# Substitutions in a nanobody designed against a ParE-like toxin

The target was the ParE-like toxin of a type II ParDE toxin-antitoxin system from Algoriphagus.

Target sequence: MNFEIKEEARRDLLIAFSYYEDASADLGEKFFKAIEVAFAFITKSPESYQVKRGSYREFRIRKFPFLIVYSIDSDSIVVYSVFNTWKNPNKKP

Starting nanobody, numbered sequentially along the chain: EVQLVESGGGLVQTGDSLRLSCAASGSTDSIDISAWFRQAPGKQRELVARVFDNGSTQYADFAKVRFTISRDTAKQTVYLQMSSLRPEDTAVYYCAVHQDYDDYWGQGTQVTVSS

Here is the predicted structure of the unmutated complex.
Amino acid sequence: MNFEIKEEARRDLLIAFSYYEDASADLGEKFFKAIEVAFAFITKSPESYQVKRGSYREFRIRKFPFLIVYSIDSDSIVVYSVFNTWKNPNKKP
Amino acid sequence: EVQLVESGGGLVQTGDSLRLSCAASGSTDSIDISAWFRQAPGKQRELVARVFDNGSTQYADFAKVRFTISRDTAKQTVYLQMSSLRPEDTAVYYCAVHQDYDDYWGQGTQVTVSS
Repeated sequence: MNFEIKEEARRDLLIAFSYYEDASADLGEKFFKAIEVAFAFITKSPESYQVKRGSYREFRIRKFPFLIVYSIDSDSIVVYSVFNTWKNPNKKP
Repeated sequence: EVQLVESGGGLVQTGDSLRLSCAASGSTDSIDISAWFRQAPGKQRELVARVFDNGSTQYADFAKVRFTISRDTAKQTVYLQMSSLRPEDTAVYYCAVHQDYDDYWGQGTQVTVSS
């Protein structure tokens, strides 16, 4: 199964990393580790996580107020956004 | 479950100081991030300051000089010390906590700064 990260999600990750790294380098690294773990879980069991709206699924990230919004398109897992639940909780895709 | 109760809001004059408190209760043994947000009428909610479990702090630009976030882990309480208050600081201030996978929000406390 293919794994794709859309441009918006890539920008979300970079912005979040920079924000945490400004607080401390340790937090930036912890954030990317939490993301890597989340992507590994999604890749291993893409259909196991909650469908929220339409065909979108959400995976909550441990320790950070973020969730990964993704879908399964044929043979591909597509990550659309990495949503900051504290920035604007009503602006989910 | 975590419950958050803000206190310390009120009506103050320009130049005054005010300390907001956020008491956390319930299953609070692993709070990862504590924060203060504010929302002025007609505006989106914005981060004021946050403190991480390692003690690091982070502030919005408007808050860096005049506001201080701190945490008392023994009391499970997060404070926002606000100094040199201005009318533009008028807003509802919200406490937020992230623990493991979950977000928790307080009901908000009104801060009104008069000229």

All structures and effects below were computed rather than measured, by comparing predicted interfaces between designs.

## Design 1: Asp32Ser/Ile33Phe

The starting nanobody served as the first reference. In its CDR1, Asp32 formed a salt bridge with target Lys63, and Ile33 lay against target Pro65 and Trp86. Predicted affinity decreased sharply, and the binder could not be placed reliably. Serine gave up the negative charge while phenylalanine added bulk, and either could have been responsible.

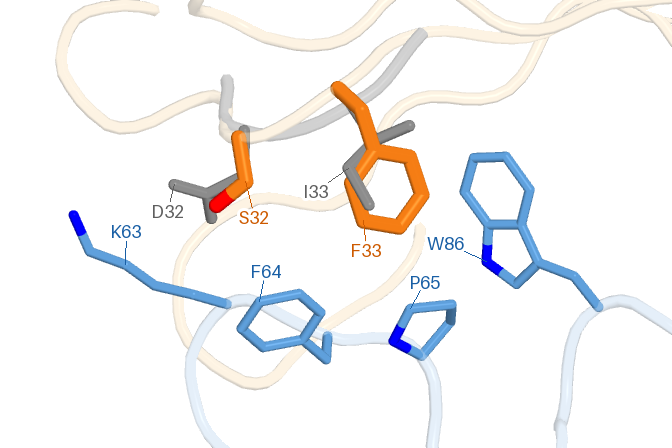
Asp32Ser/Ile33Phe near target Lys63, Pro65 and Trp86, with old side chains in gray, new ones in orange and target residues in blue. Each close-up shows one of several predicted models, with close polar atoms joined by dashes; some don't hold up in repeat predictions, and the text doesn't count them.

## Design 2: Phe52Val/Ser56Leu

In CDR2, Phe52 rested on the target's helical residues Tyr20, Ala23 and Leu27, while Ser56 only grazed Ala23, Ser24 and Leu27. The pair caused a large decrease in predicted affinity and left the binding mode uncertain. Valine may have been too short to replace the ring, or leucine too large for the space beside it.

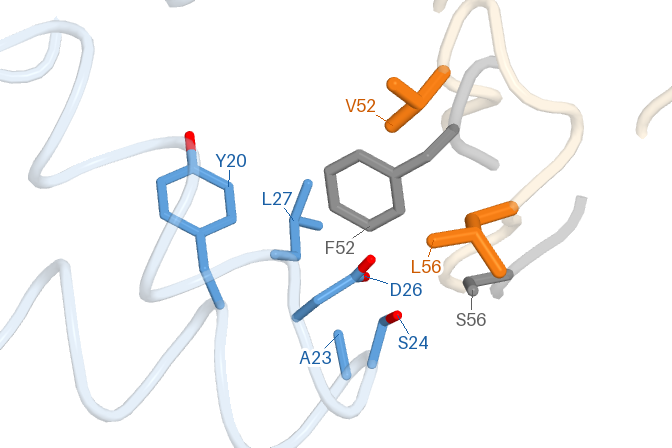
Phe52Val/Ser56Leu with target Tyr20, Ala23, Ser24 and Leu27.

## Design 3: Val97Ile/Tyr101Trp

CDR3 residue Val97 made marginal contact with target Trp86. Binder Tyr101 hydrogen-bonded through its backbone to target Arg60 and lay along Arg60, Ile61 and Arg62. Predicted affinity was essentially unchanged, so the reference was kept. Ile97 remained peripheral, and Trp101 retained the backbone bond and both arginine contacts but lost Ile61. The larger ring seemed to be tolerated without adding anything.

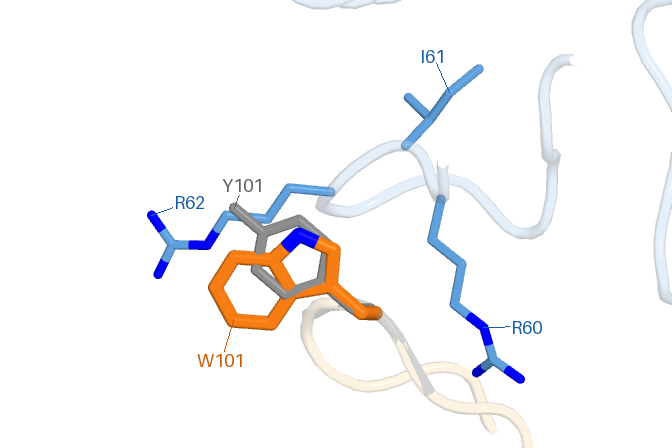
Tyr101Trp with target Arg60, Ile61 and Arg62.

## Design 4: Asp32Leu/Asp100Ser

Binder Asp32 paired with target Lys63. Asp100, in CDR3, formed a salt bridge with target Arg62 and a backbone-to-backbone hydrogen bond with Lys63. Replacing both decreased predicted affinity greatly, and no dependable complex emerged. Neutral side chains cannot form either salt bridge, which plausibly left this basic loop without charge partners.

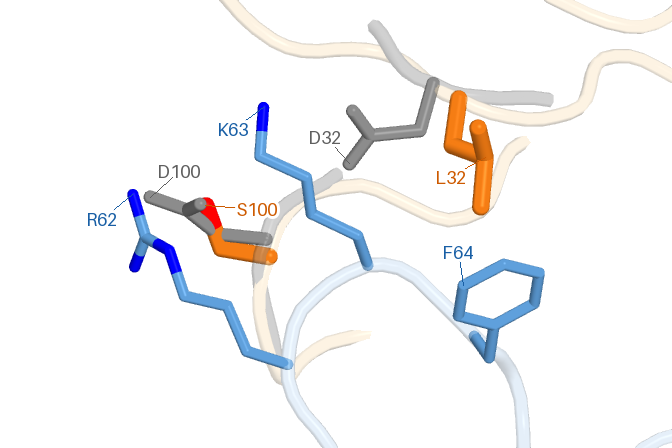
Asp32Leu/Asp100Ser with target Arg62, Lys63 and Phe64.

## Design 5: Ile33Tyr/Val97Phe

Binder Ile33 sat against target Pro65 and Trp86, and binder Val97 was at the edge of the same tryptophan. Predicted affinity decreased steeply, with no clear placement of the nanobody. Two aromatic rings in place of compact, branched side chains may have crowded the surface that received Trp86.

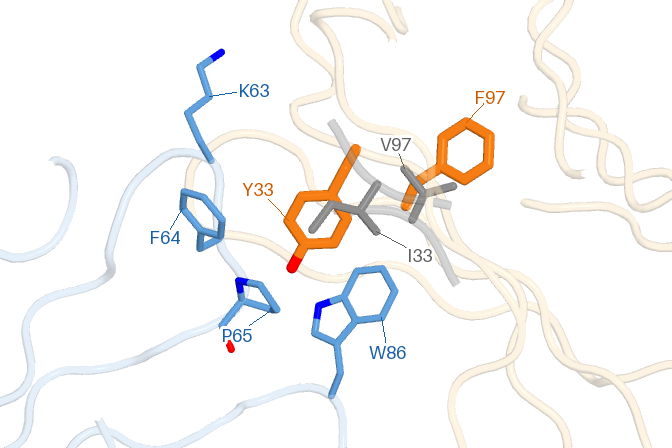
Ile33Tyr/Val97Phe with target Phe64, Pro65 and Trp86.

## Design 6: Val97Leu/Asp103His

In CDR3, Val97 scarcely reached target Trp86, whereas Asp103 lay against it and hydrogen-bonded to both Thr85 and Trp86. A large decrease in predicted affinity followed, and the model did not settle on a binding mode. Histidine probably could not reproduce the carboxylate's hydrogen bonds, although a cost from Leu97 could not be excluded.

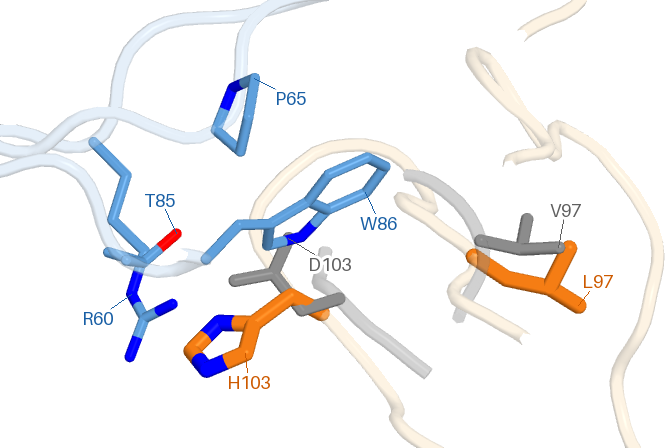
Val97Leu/Asp103His with target Arg60, Pro65, Thr85 and Trp86.

## Design 7: Asn54Arg/Tyr101Gly

CDR2 residue Asn54 brushed target Ser24, Asp26 and Leu27, and binder Tyr101 covered target Arg60 through Arg62. Predicted affinity decreased, and the complex was too uncertain for its contacts to be read. Glycine left no side chain to lie against the arginines and may have loosened CDR3. The long, charged Arg54 could also have contributed.

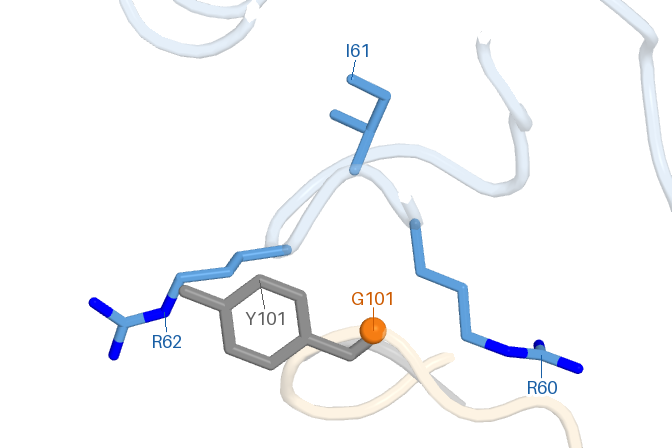
Tyr101Gly with target Arg60, Ile61 and Arg62.

## Design 8: Asp32Gly/Ala96Pro

Binder Asp32 supplied the salt bridge to target Lys63, and Ala96, at the base of CDR3, touched target Trp86. This design showed a severe decrease in predicted affinity and had no trustworthy docked structure. Glycine removed the charge, while proline, which lacks a backbone NH, may have distorted the approach to CDR3.

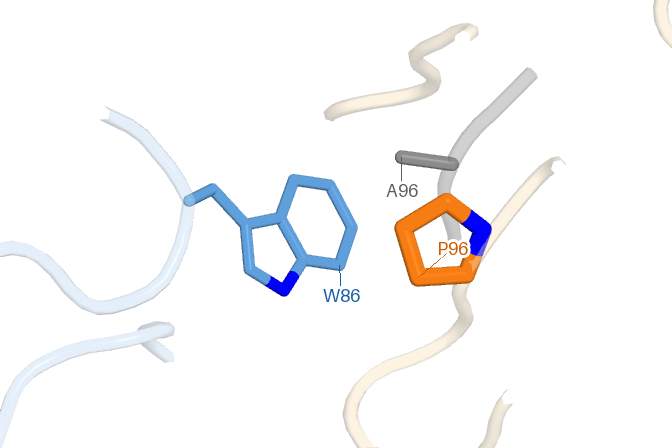
Ala96Pro with target Trp86.

## Design 9: Ser56Ala/Tyr101Leu

Binder Ser56 lay loosely beside target Ala23, Ser24 and Leu27, and binder Tyr101 ran along target Arg60, Ile61 and Arg62. Predicted affinity increased, and this design became the reference.

Ala56 now made a steady contact with target Ala23, a natural match of two methyl groups. Leu101 lost Ile61 but kept the backbone bond to Arg60 and contact with both arginines. Their aliphatic stems evidently did not require an aromatic partner, though the gain could not be assigned to either substitution alone.

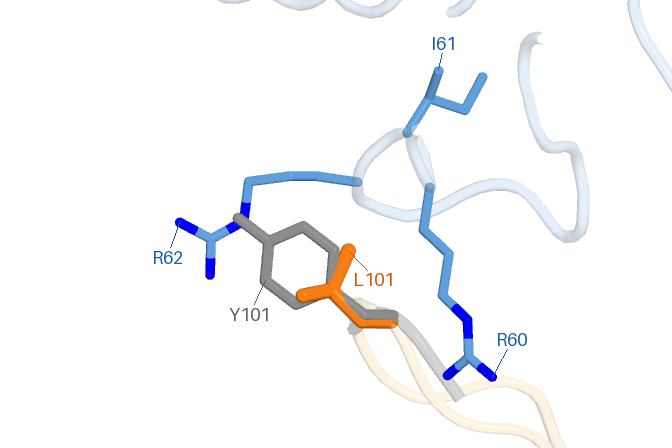
Tyr101Leu with target Arg60, Ile61 and Arg62.

## Design 10: Ala35Asp/His98Arg

CDR1 residue Ala35 touched target Trp86. His98, in CDR3, contacted target Lys63, Phe64, Pro65 and Trp86 and hydrogen-bonded to the Phe64 backbone. Relative to Design 9, predicted affinity decreased.

Arg98 bonded to the backbones of target Ile61 and Phe64, and binder Gln58 gained a hydrogen bond to target Tyr19. However, Arg98 no longer packed against Phe64 or Pro65, and binder Ile33 lost Trp86. The added bonds apparently did not offset poorer packing, or the charge that Asp35 placed against the tryptophan.

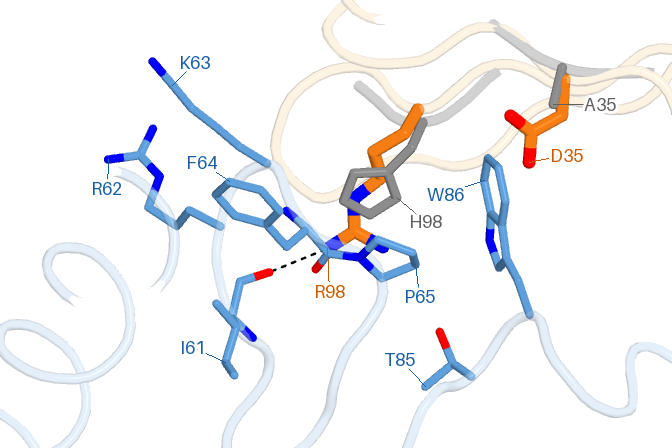
Ala35Asp/His98Arg with target Ile61, Lys63, Phe64, Pro65 and Trp86.

## Design 11: Ala35Val/Phe52Met

In the reference, Ala35 met target Trp86, and Phe52 met target Tyr20 and Leu27. The substitutions decreased predicted affinity sharply and left the nanobody's position unresolved. Both were hydrophobic, so shape was the likelier problem: valine may have crowded the tryptophan, and flexible methionine may have been a poor stand-in for a flat ring.

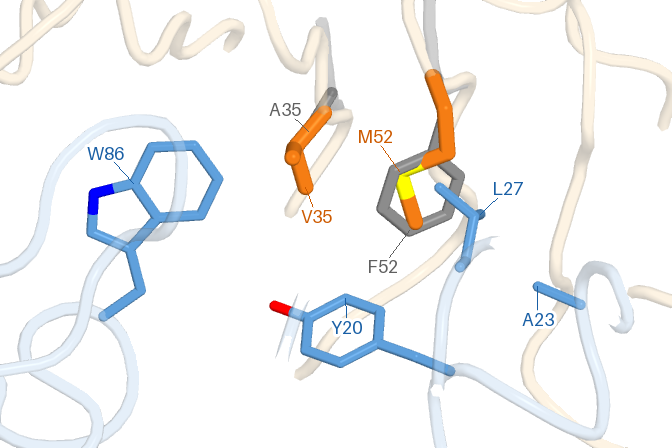
Ala35Val/Phe52Met with target Tyr20, Leu27 and Trp86.

## Design 12: Ser30Gly/Phe52His

CDR1 residue Ser30 had no persistent target contact, while binder Phe52 lay on target Tyr20 and Leu27. The result was an increase in predicted affinity, and both substitutions entered the reference.

His52 kept the same partners, consistent with a flat ring suiting this helical surface, and Gly30 stayed out of the interface. The contacts did not explain the gain.

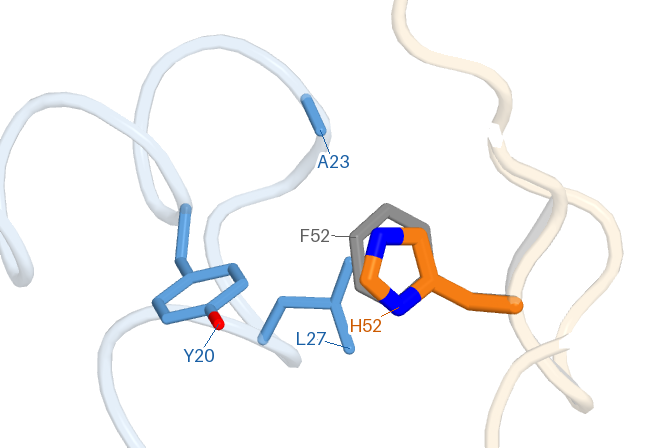
Phe52His with target Tyr20, Ala23 and Leu27.

## Design 13: Ser34Met/Arg50Gln

Ser34, in CDR1, made no lasting contact with the target. Arg50, in CDR2, lay against target Tyr19 and hydrogen-bonded to it. Predicted affinity increased over Design 12, making this the new reference.

Gln50 kept the hydrogen bond without the packing, and Met34 made no steady contact. Elsewhere, framework Gln44 came to rest on target Asn90, and binder Asp100 packed against target Arg62. Shedding a positive charge may have helped against a site rich in arginine and lysine, or Met34 may have acted through the nanobody's own structure.

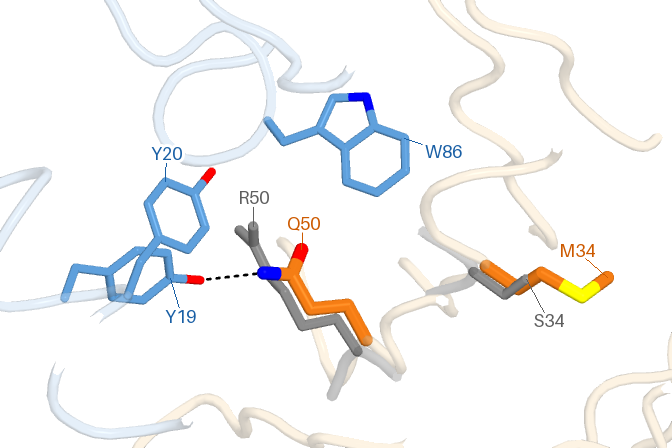
Ser34Met/Arg50Gln with target Tyr19, Tyr20 and Trp86.

## Design 14: Ala56Ser/His98Gly

Binder Ala56 touched target Ala23, and binder His98 bridged target Trp86 and the Lys63 to Pro65 loop. Against Design 13, the decrease in predicted affinity was large.

Ser56 still touched Ala23, but Gly98 retained only a faint contact with Trp86, and the bond to the Phe64 backbone disappeared. Binder Ile33 also lost target Pro65. A new salt bridge from binder Asp103 to target Arg60 did not compensate. The gap left by histidine was the likelier cause.

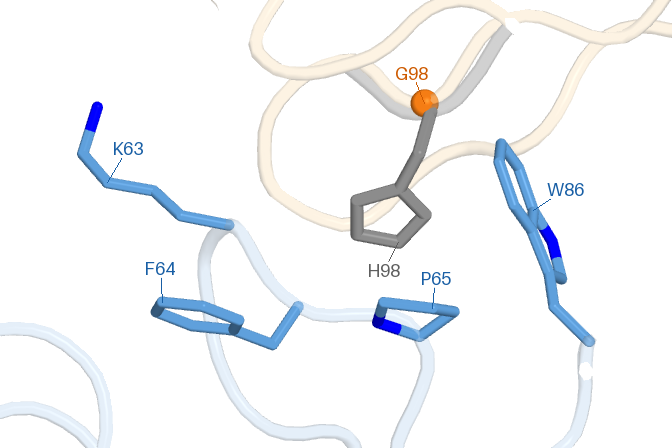
His98Gly with target Lys63, Phe64, Pro65 and Trp86.

## Design 15: Ile33Pro/Ala56Ser

Binder Ile33 spanned target Pro65 and Trp86, and binder Ala56 sat on target Ala23. Predicted affinity decreased greatly.

Pro33 reached Trp86 but not Pro65, and Ser56 only skimmed the target. Binder Asp32 lost its salt bridge and packing with target Lys63, and binder Ala96 lost Trp86, which Gln50 now touched. Proline may have reshaped CDR1 and so displaced the neighboring aspartate.

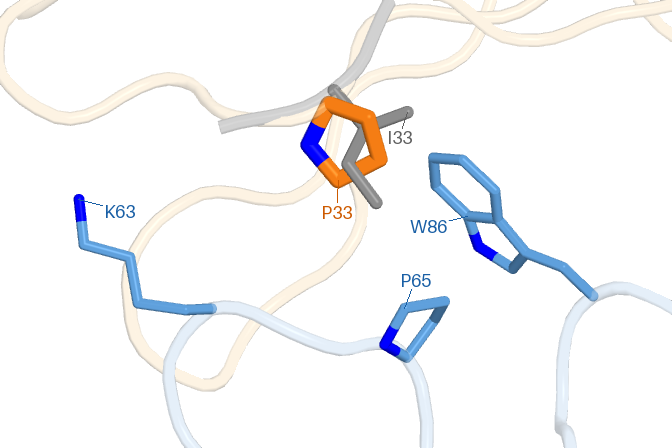
Ile33Pro with target Lys63, Pro65 and Trp86.

## Design 16: Asn54Trp/Val97Met

In the reference, Asn54 hydrogen-bonded to target Ser24, and Val97 was barely within reach of target Trp86. This pair brought a steep decrease in predicted affinity.

Trp54 gave up the hydrogen bond and leaned on target Lys30 instead, while Met97 stayed marginal. A small polar residue appeared to suit position 54 better, although these contact changes were modest for so large an effect.

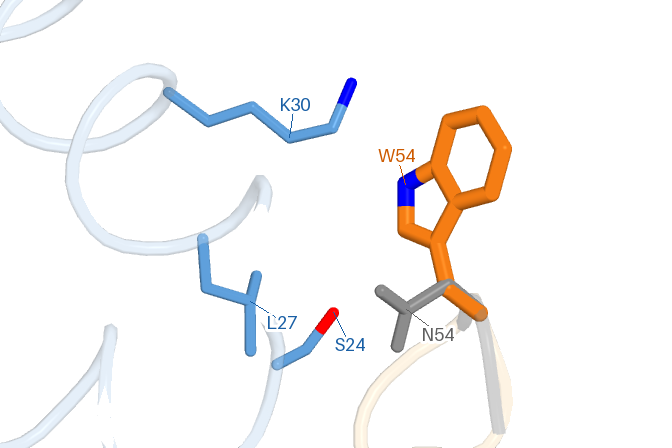
Asn54Trp with target Ser24, Leu27 and Lys30.

## Design 17: Asp32Tyr/Ile33Asn

Binder Asp32 was salt-bridged to target Lys63, and binder Ile33 covered target Pro65 and Trp86. With both replaced, predicted affinity decreased sharply.

Tyr32 lay against Lys63 without pairing with its charge, and Asn33 kept only Trp86. Binder Gln50 picked up Trp86, but Ala96 lost it, and Asp100 no longer packed against target Arg62. The design probably suffered from giving up a charge pair and a nonpolar contact together.

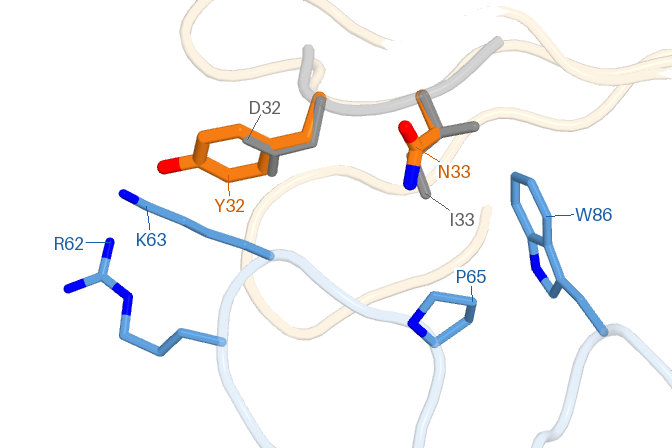
Asp32Tyr/Ile33Asn with target Arg62, Lys63, Pro65 and Trp86.

## Design 18: Ile33Tyr/Ala56Val

Binder Ile33 contacted target Pro65 and Trp86, and binder Ala56 contacted target Ala23. Predicted affinity showed a large decrease.

Tyr33 kept both partners and added target Phe64, and Val56 stayed on Ala23. However, binder Asn54 lost its bond to target Ser24, and binder Asp100 lost its packing against target Arg62. The larger side chains may have nudged the nanobody out of position even while preserving their own contacts.

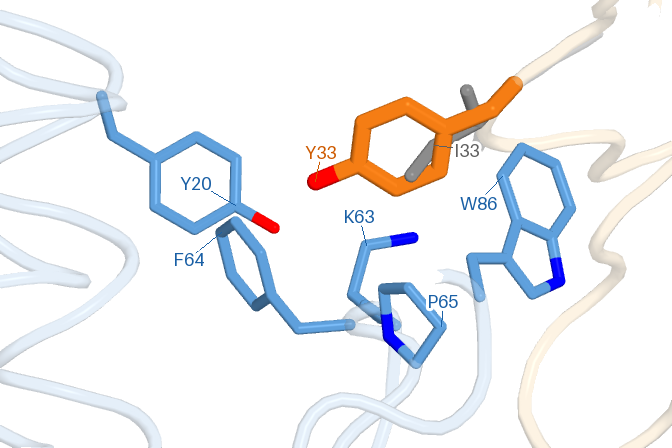
Ile33Tyr with target Tyr20, Phe64, Pro65 and Trp86.

## The final design

Design 13 was the best overall, carrying Ser30Gly/Ser34Met/Arg50Gln/Phe52His/Ser56Ala/Tyr101Leu. Its predicted affinity was far higher than that of the starting nanobody, and its interface was modelled with confidence.

Final sequence: EVQLVESGGGLVQTGDSLRLSCAASGSTDGIDIMAWFRQAPGKQRELVAQVHDNGATQYADFAKVRFTISRDTAKQTVYLQMSSLRPEDTAVYYCAVHQDLDDYWGQGTQVTVSS

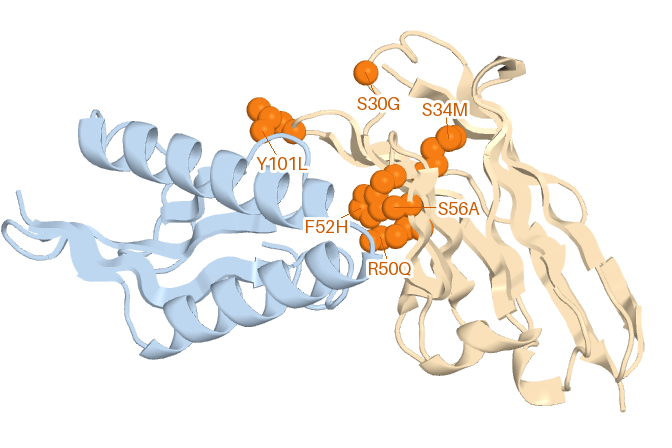
The final complex, with the target in pale blue, the binder in pale orange and side chains that differ from the start as orange spheres.

## What the predictions favored against this target

Substitutions were always made in pairs, so preferences at single positions remain inferences.

Target Trp86 was the center of the modelled interface, surrounded by binder Ile33, Ala35, Phe37, Ala96, His98 and Asp103. The predictions favored a medium-sized aliphatic residue at 33, alanine at 35 and 96, and aspartate at 103 for hydrogen bonding. They also favored histidine at 98, which both packed against the target's Lys63 to Pro65 loop and bonded to its backbone.

The target's basic stretch from Arg60 to Lys63 was best matched by binder Asp32 and Asp100 as charge partners, with a hydrophobic side chain such as leucine at 101 along the arginines.

On the target's helical face, the predictions favored a flat ring at binder position 52 against Tyr20 and Leu27, and alanine at 56 against Ala23. Neutral amides supplied the hydrogen bonds: Gln50 and Gln58 to target Tyr19, Asn54 to Ser24 and, elsewhere, framework Gln44 to Asn90.

The predictions argued against removing the binder's interface aspartates, replacing Ile33 or His98, putting glycine at 101, adding charge or proline beside target Trp86, or adding bulk at binder positions 35, 54 and 56. Predicted affinity increased when interface side chains became somewhat smaller while keeping their main partners.